Engineer: The target is a DUF448 domain-containing protein from Actinomycetota: MDRPARIDFLAVIPVRTCIGCRRPAAKPDLVRLVWDTAAGAVRVDRRQVLPGRGCYLHPGCGAAVVKRRAVGRALRRVVDGEQVATLLAAEGLT
The starting nanobody, numbered sequentially like the target, is: QVQLAESGGGLVQAGGSLRLSCAASGRDFSILPMGWFRQAPGKERDFVAGITWLSGITYYADSVKGRFTITRDNYKNTLYLQMDSLKPEDTAVYYCKGNFYDLDNKKTEDVWGQGTLVTVSS

Modelled complex:
Amino acid sequence: MDRPARIDFLAVIPVRTCIGCRRPAAKPDLVRLVWDTAAGAVRVDRRQVLPGRGCYLHPGCGAAVVKRRAVGRALRRVVDGEQVATLLAAEGLT
Amino acid sequence: QVQLAESGGGLVQAGGSLRLSCAASGRDFSILPMGWFRQAPGKERDFVAGITWLSGITYYADSVKGRFTITRDNYKNTLYLQMDSLKPEDTAVYYCKGNFYDLDNKKTEDVWGQGTLVTVSS
């Protein structure tokens, strides 16, 4: 007779949706973007520790994210689309 | 629907090694995290090891750290558990579990394998 797991640590790994392709992935498999209020710009949060509203993308979905203008919508902010495109390219996410 | 098929269980003497495999099959799915659980007679099912599918970030129960290694093959959709330095207390039915995204229905689902018995004799 099967018993359910006492604590299912696998199920507690958070899942987030990529803003580029709209598919889910484990949160650690995604790259987080946040608004950096001090700089007035979008920032890559590779350790996923920075405060504030964030959004997530697959490392290879940067082109789709730029084309869809997804960062501003996800962060609920007006963002400079060219600055975002330059940032994502420089970080190897396109 | 995704199906999981475990293999590699058996009888082994203490100090020995086994390698478990879990093949995921189905239509139009992507793999989220996967892992191994085990259930000894009369006990609850316990977490053993887990892995995130894209980056391969691993997690281990304290009781198996340094002895067990979880890996995956992205091309074969197969999860592995290398078990070294086996002890009698590792005797259990080992279950593969995965979380999957169904591309057609756009829903996630949890799937368990049927289990494979590992017996470690002293």

Analyst: The structures and binding effects here, however plausible, are computed rather than measured.

Engineer: Would W53L/L54R/I57L be worth keeping?

Analyst: No, predicted binding declines sharply. In CDR2, the Trp53 and Leu54 backbones hydrogen-bond to target Asp29, while Ile57 rests against target Pro28. The candidate has no reliable placement, so the responsible substitution is unclear.

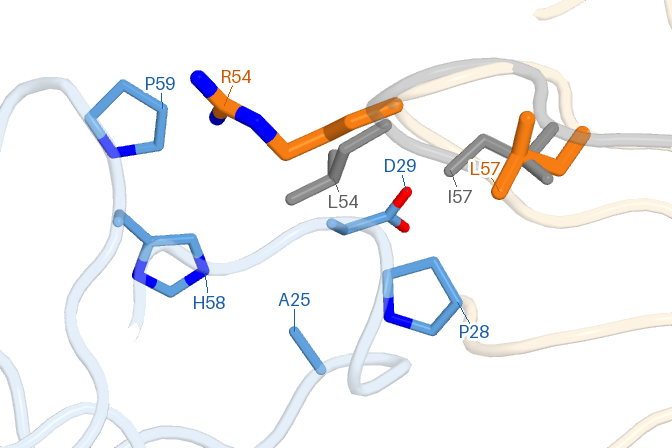
L54R and I57L near target Pro28 and Asp29, with old side chains gray, new ones orange and target residues blue. Throughout, dashed lines are the polar contacts of just the one model drawn; the text follows the consensus of the predictions, so the two can differ.

Engineer: If I introduce T52P/L54D/L103F, what happens to binding?

Analyst: Predicted binding decreases, and the pose shifts. Proline loses the binder's Thr52 hydrogen bond to target Asp29, and Asp54 puts a negative charge beside that same carboxylate. Either could hurt. In CDR3, Phe103 touches target Arg23 as leucine does.

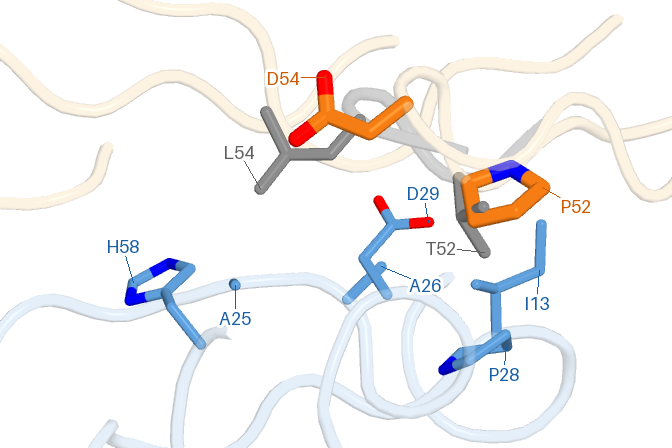
T52P and L54D with target Ile13, Pro28 and Asp29.

Engineer: Which direction does binding take with L32H/S55H/Y101F?

Analyst: Steeply downward in the prediction. The original Leu32 in CDR1 contacts target Pro24 and Ala25, Ser55 hydrogen-bonds to target Asp29, and Tyr101 meets target Pro24. No dependable pose emerges to separate the substitutions' effects.

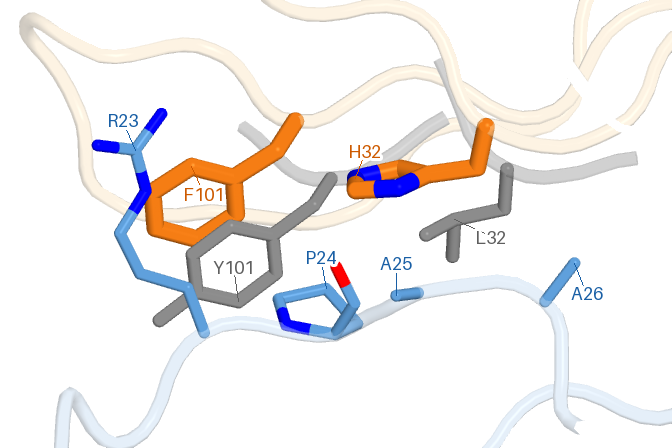
L32H and Y101F beside target Arg23, Pro24 and Ala25.

Engineer: S55A: good idea or bad?

Analyst: Neither; predicted binding holds steady. Alanine loses serine's side-chain hydrogen bond to target Asp29 but keeps the backbone one, suggesting the hydroxyl is dispensable. The starting design remains the current lead.

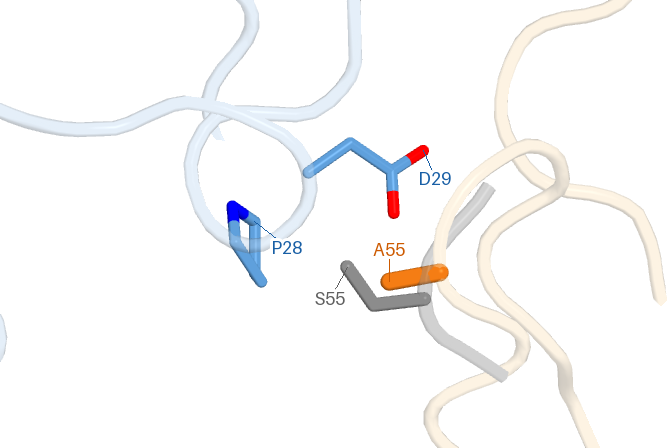
S55A next to target Pro28 and Asp29.

Engineer: What happens in the N99Y candidate?

Analyst: Binding likely stays put. Asn99 in CDR3 only grazes target Val15, whereas tyrosine hydrogen-bonds to target Asp8 and contacts Leu10 and Ala11 there. The added contacts bring no evident benefit, so asparagine stays.

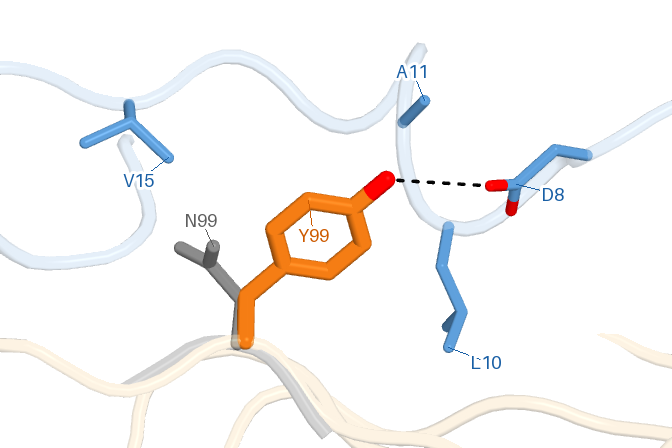
N99Y among target Asp8, Leu10, Ala11 and Val15.

Engineer: Would L32I help or hurt?

Analyst: Help, by the prediction, making this the current lead. Isoleucine keeps leucine's contacts with target Pro24 and Ala25 and adds Ala26. Branching nearer the backbone may fit this strand more snugly. Binder Tyr101 also picks up target Arg23.

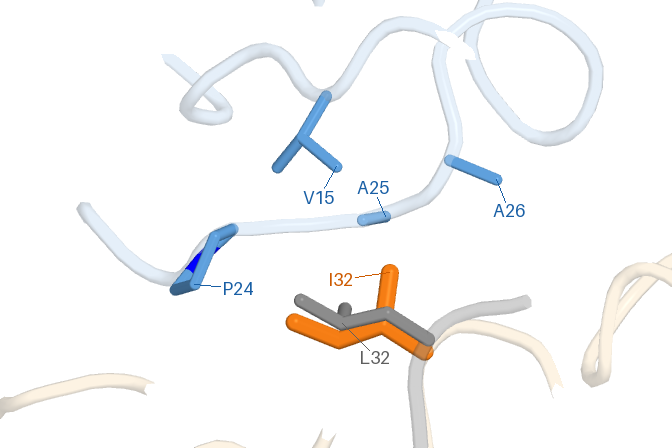
L32I against target Pro24, Ala25 and Ala26.

Engineer: Is S30E/S55A worth adopting on top of that?

Analyst: Yes, predicted binding improves, and both join the current lead. Ser30 in CDR1 has no stable contact, but glutamate forms a salt bridge with target Arg23. Ala55 again keeps its backbone bond to target Asp29. Since S55A alone is neutral in the starting design, the charge pair is the likelier cause.

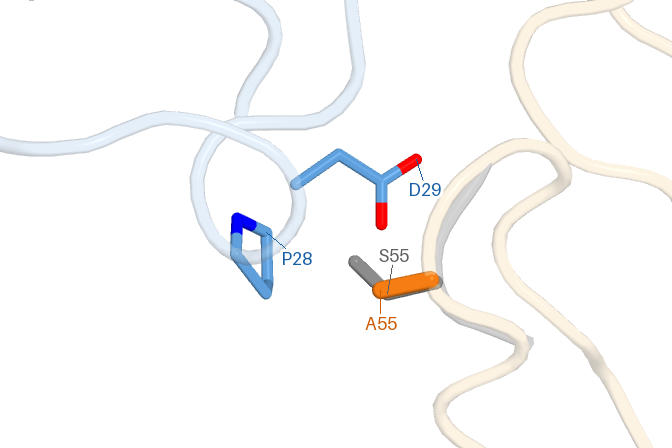
S55A beside target Pro28 and Asp29.

Engineer: Suppose I introduce T52K. How does binding respond?

Analyst: It is predicted to fall heavily, with no credible pose. Thr52 sits against target Ala26 and hydrogen-bonds to Asp29. Lysine could complement that aspartate's charge, but is probably too long for a site that suits a short hydrogen-bond donor.

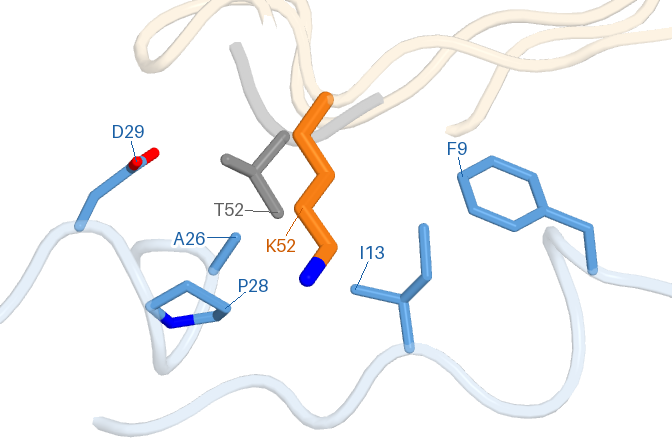
T52K with target Ala26, Pro28 and Asp29.

Engineer: Which way does Y101K move binding?

Analyst: Far downward, computationally. Tyr101 lies against target Arg23 and Pro24, and the lysine candidate finds no trustworthy placement. Trading an aromatic surface for a positive charge beside arginine plausibly costs packing and adds repulsion.

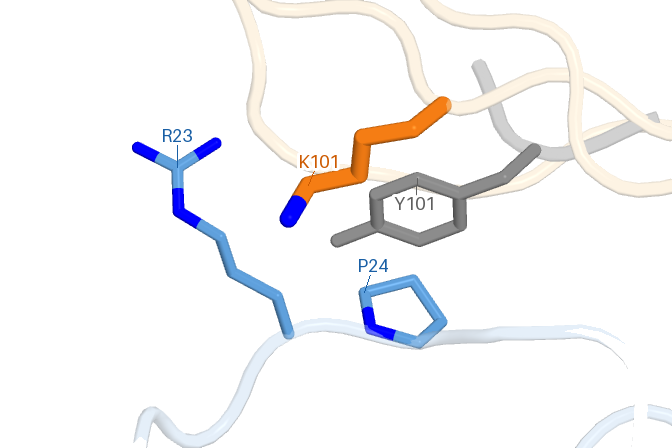
Y101K near target Arg23 and Pro24.

Engineer: Is I32M a good idea?

Analyst: A bad one; predicted affinity drops sharply. Methionine keeps target Pro24 and Ala25 and touches Val15, but loses Ala26. That modest change hardly explains so large a drop, though a flexible, unbranched chain may fit less well.

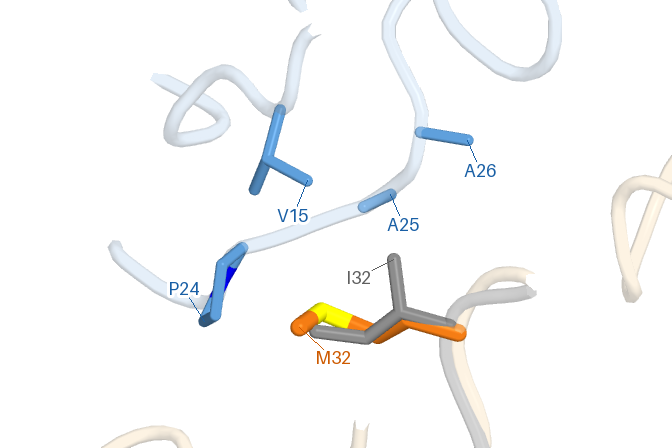
I32M with target Val15, Pro24, Ala25 and Ala26.

Engineer: What does M34F do?

Analyst: Binding likely goes down. This CDR1 position hardly reaches the target, brushing its Leu10 as methionine and its Phe9 as phenylalanine. Binder Phe37 and Lys97 both lose target Leu10, so the ring may act indirectly by disturbing the nanobody's own packing.

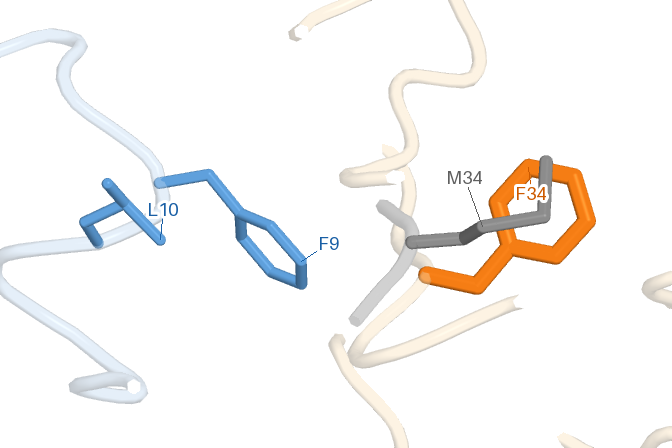
M34F near target Phe9 and Leu10.

Engineer: Does I57V/N99L/T108I help or hurt?

Analyst: It is predicted to help, and all three enter the current lead. Val57 retains the contact with target Pro28. In CDR3, Leu99 engages target Phe9 and Leu10, and Ile108 settles against target Pro24, where the polar originals scarcely reach the target. Better hydrophobic coverage is plausible, but no substitution can be credited separately.

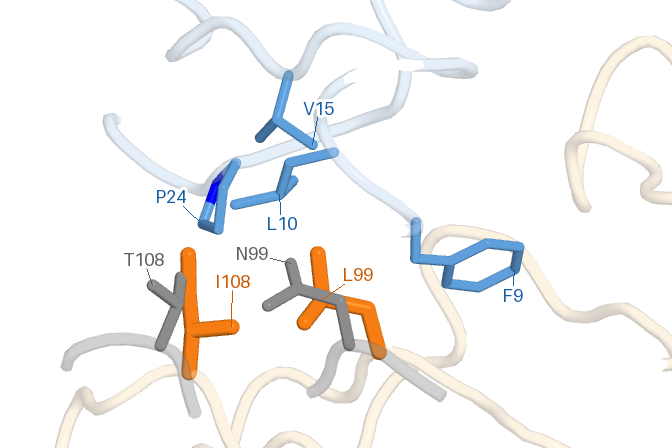
N99L and T108I with target Phe9, Leu10, Val15 and Pro24.

Engineer: Would D28N/E109Y be worth keeping?

Analyst: Not especially; predicted binding barely changes. Neither binder position, in CDR1 and CDR3 respectively, holds a target contact before or after. A salt bridge appears between binder Lys97 and target Asp8, without apparent gain.

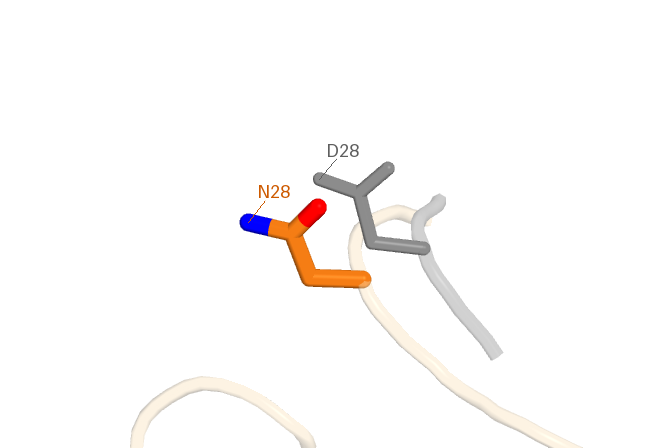
D28N, with no target residue close enough to draw.

Engineer: And if I introduce P33H/I108V?

Analyst: Predicted binding stays put, so the current lead stands. Pro33 in CDR1 contacts target Phe9 and Ile13. Histidine keeps Ile13 and trades Phe9 for Leu10, hydrogen-bonding to its backbone. Val108 still meets target Pro24. Gains and losses may cancel.

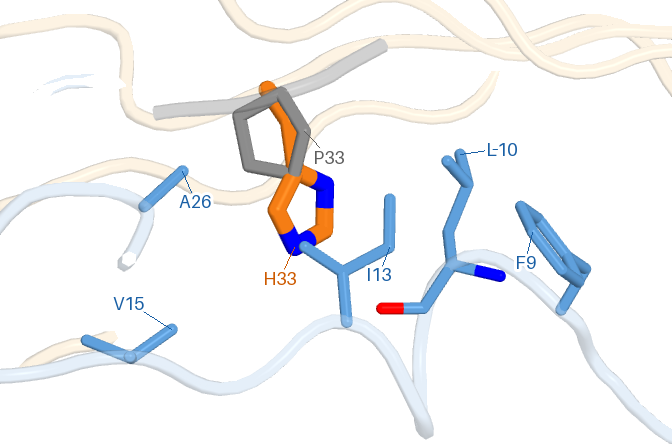
P33H among target Phe9, Leu10 and Ile13.

Engineer: In which direction does G35Y/Y59F take binding?

Analyst: Neither, in the prediction, although the pose shifts. Binder Gly35 only skims target Phe9, while tyrosine contacts target Ile13 and hydrogen-bonds to its backbone. In CDR2, Phe59 keeps target Ile13 but loses Val12, and binder Leu99 loses target Leu10. Neither substitution is kept.

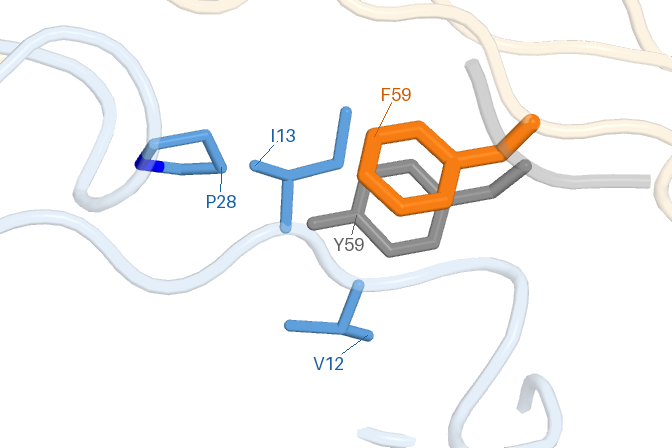
Y59F beside target Val12, Ile13 and Pro28.

Engineer: E109Y alone: good or bad?

Analyst: Neither; computed binding holds steady. Glutamate and tyrosine both lack lasting target contacts here, which probably explains the indifference.

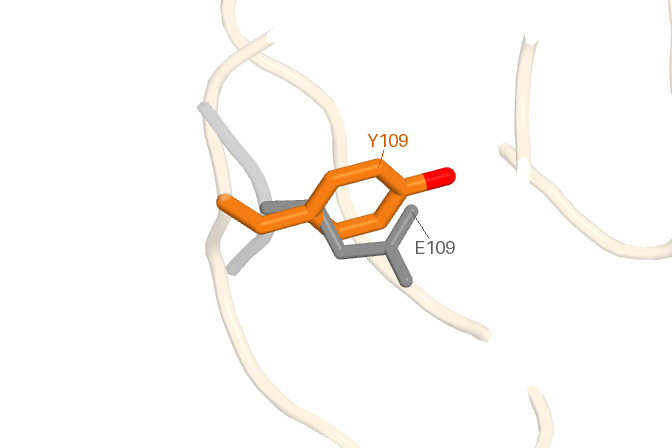
E109Y, with no target residue within drawing range.

Engineer: What happens with G98R?

Analyst: Binding likely goes down. Gly98 in CDR3 lightly touches target Phe9, and arginine finds no consistent partner. Binder Ile32 loses target Ala26, and binder Ala55 loses its packing against target Asp29. The bulk may disturb the neighbouring loops.

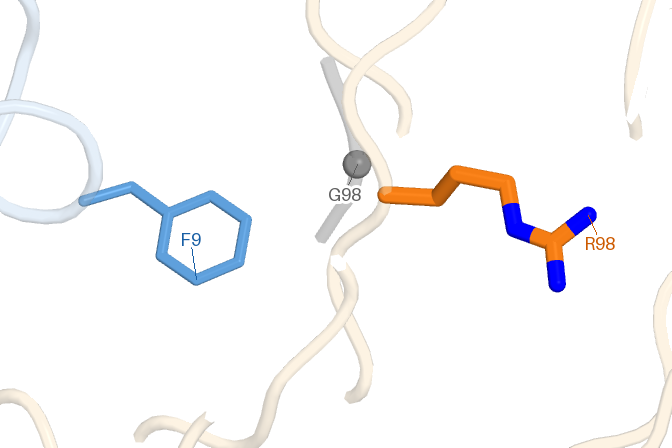
G98R near target Phe9.

Engineer: Which design is best overall?

Analyst: The one carrying S30E/L32I/S55A/I57V/N99L/T108I, predicted to bind far better than the start, with a confidently modelled interface: QVQLAESGGGLVQAGGSLRLSCAASGRDFEIIPMGWFRQAPGKERDFVAGITWLAGVTYYADSVKGRFTITRDNYKNTLYLQMDSLKPEDTAVYYCKGLFYDLDNKKIEDVWGQGTLVTVSS

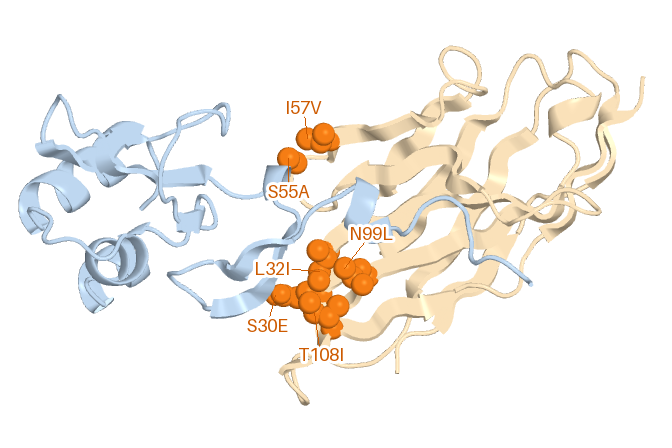
The final complex, target pale blue and binder pale orange, with side chains that differ from the start as orange spheres.

Engineer: What does this target want from a binder?

Analyst: The predictions favor hydrophobic coverage with well-placed polar anchors. Along the target strand from Arg23 to Ala26, they favor a binder with isoleucine at 32, tyrosine at 101, a small hydrophobe at 108 and glutamate at 30 to pair with the arginine. Target Phe9, Leu10, Val12 and Ile13 form a nonpolar patch covered by binder Pro33, Phe37, Phe47, Tyr59 and Leu99. Target Asp29 accepts hydrogen bonds from binder Thr52 and the backbone of 53 to 55, where alanine suffices at 55, while binder Val57 covers target Pro28.

They disfavor lysine at binder positions 52 and 101, methionine at 32, phenylalanine at 34 and arginine at 98. Negative charge beside target Asp29 is also suspect, though seen only alongside other substitutions. Extra contacts alone do not ensure better predicted binding.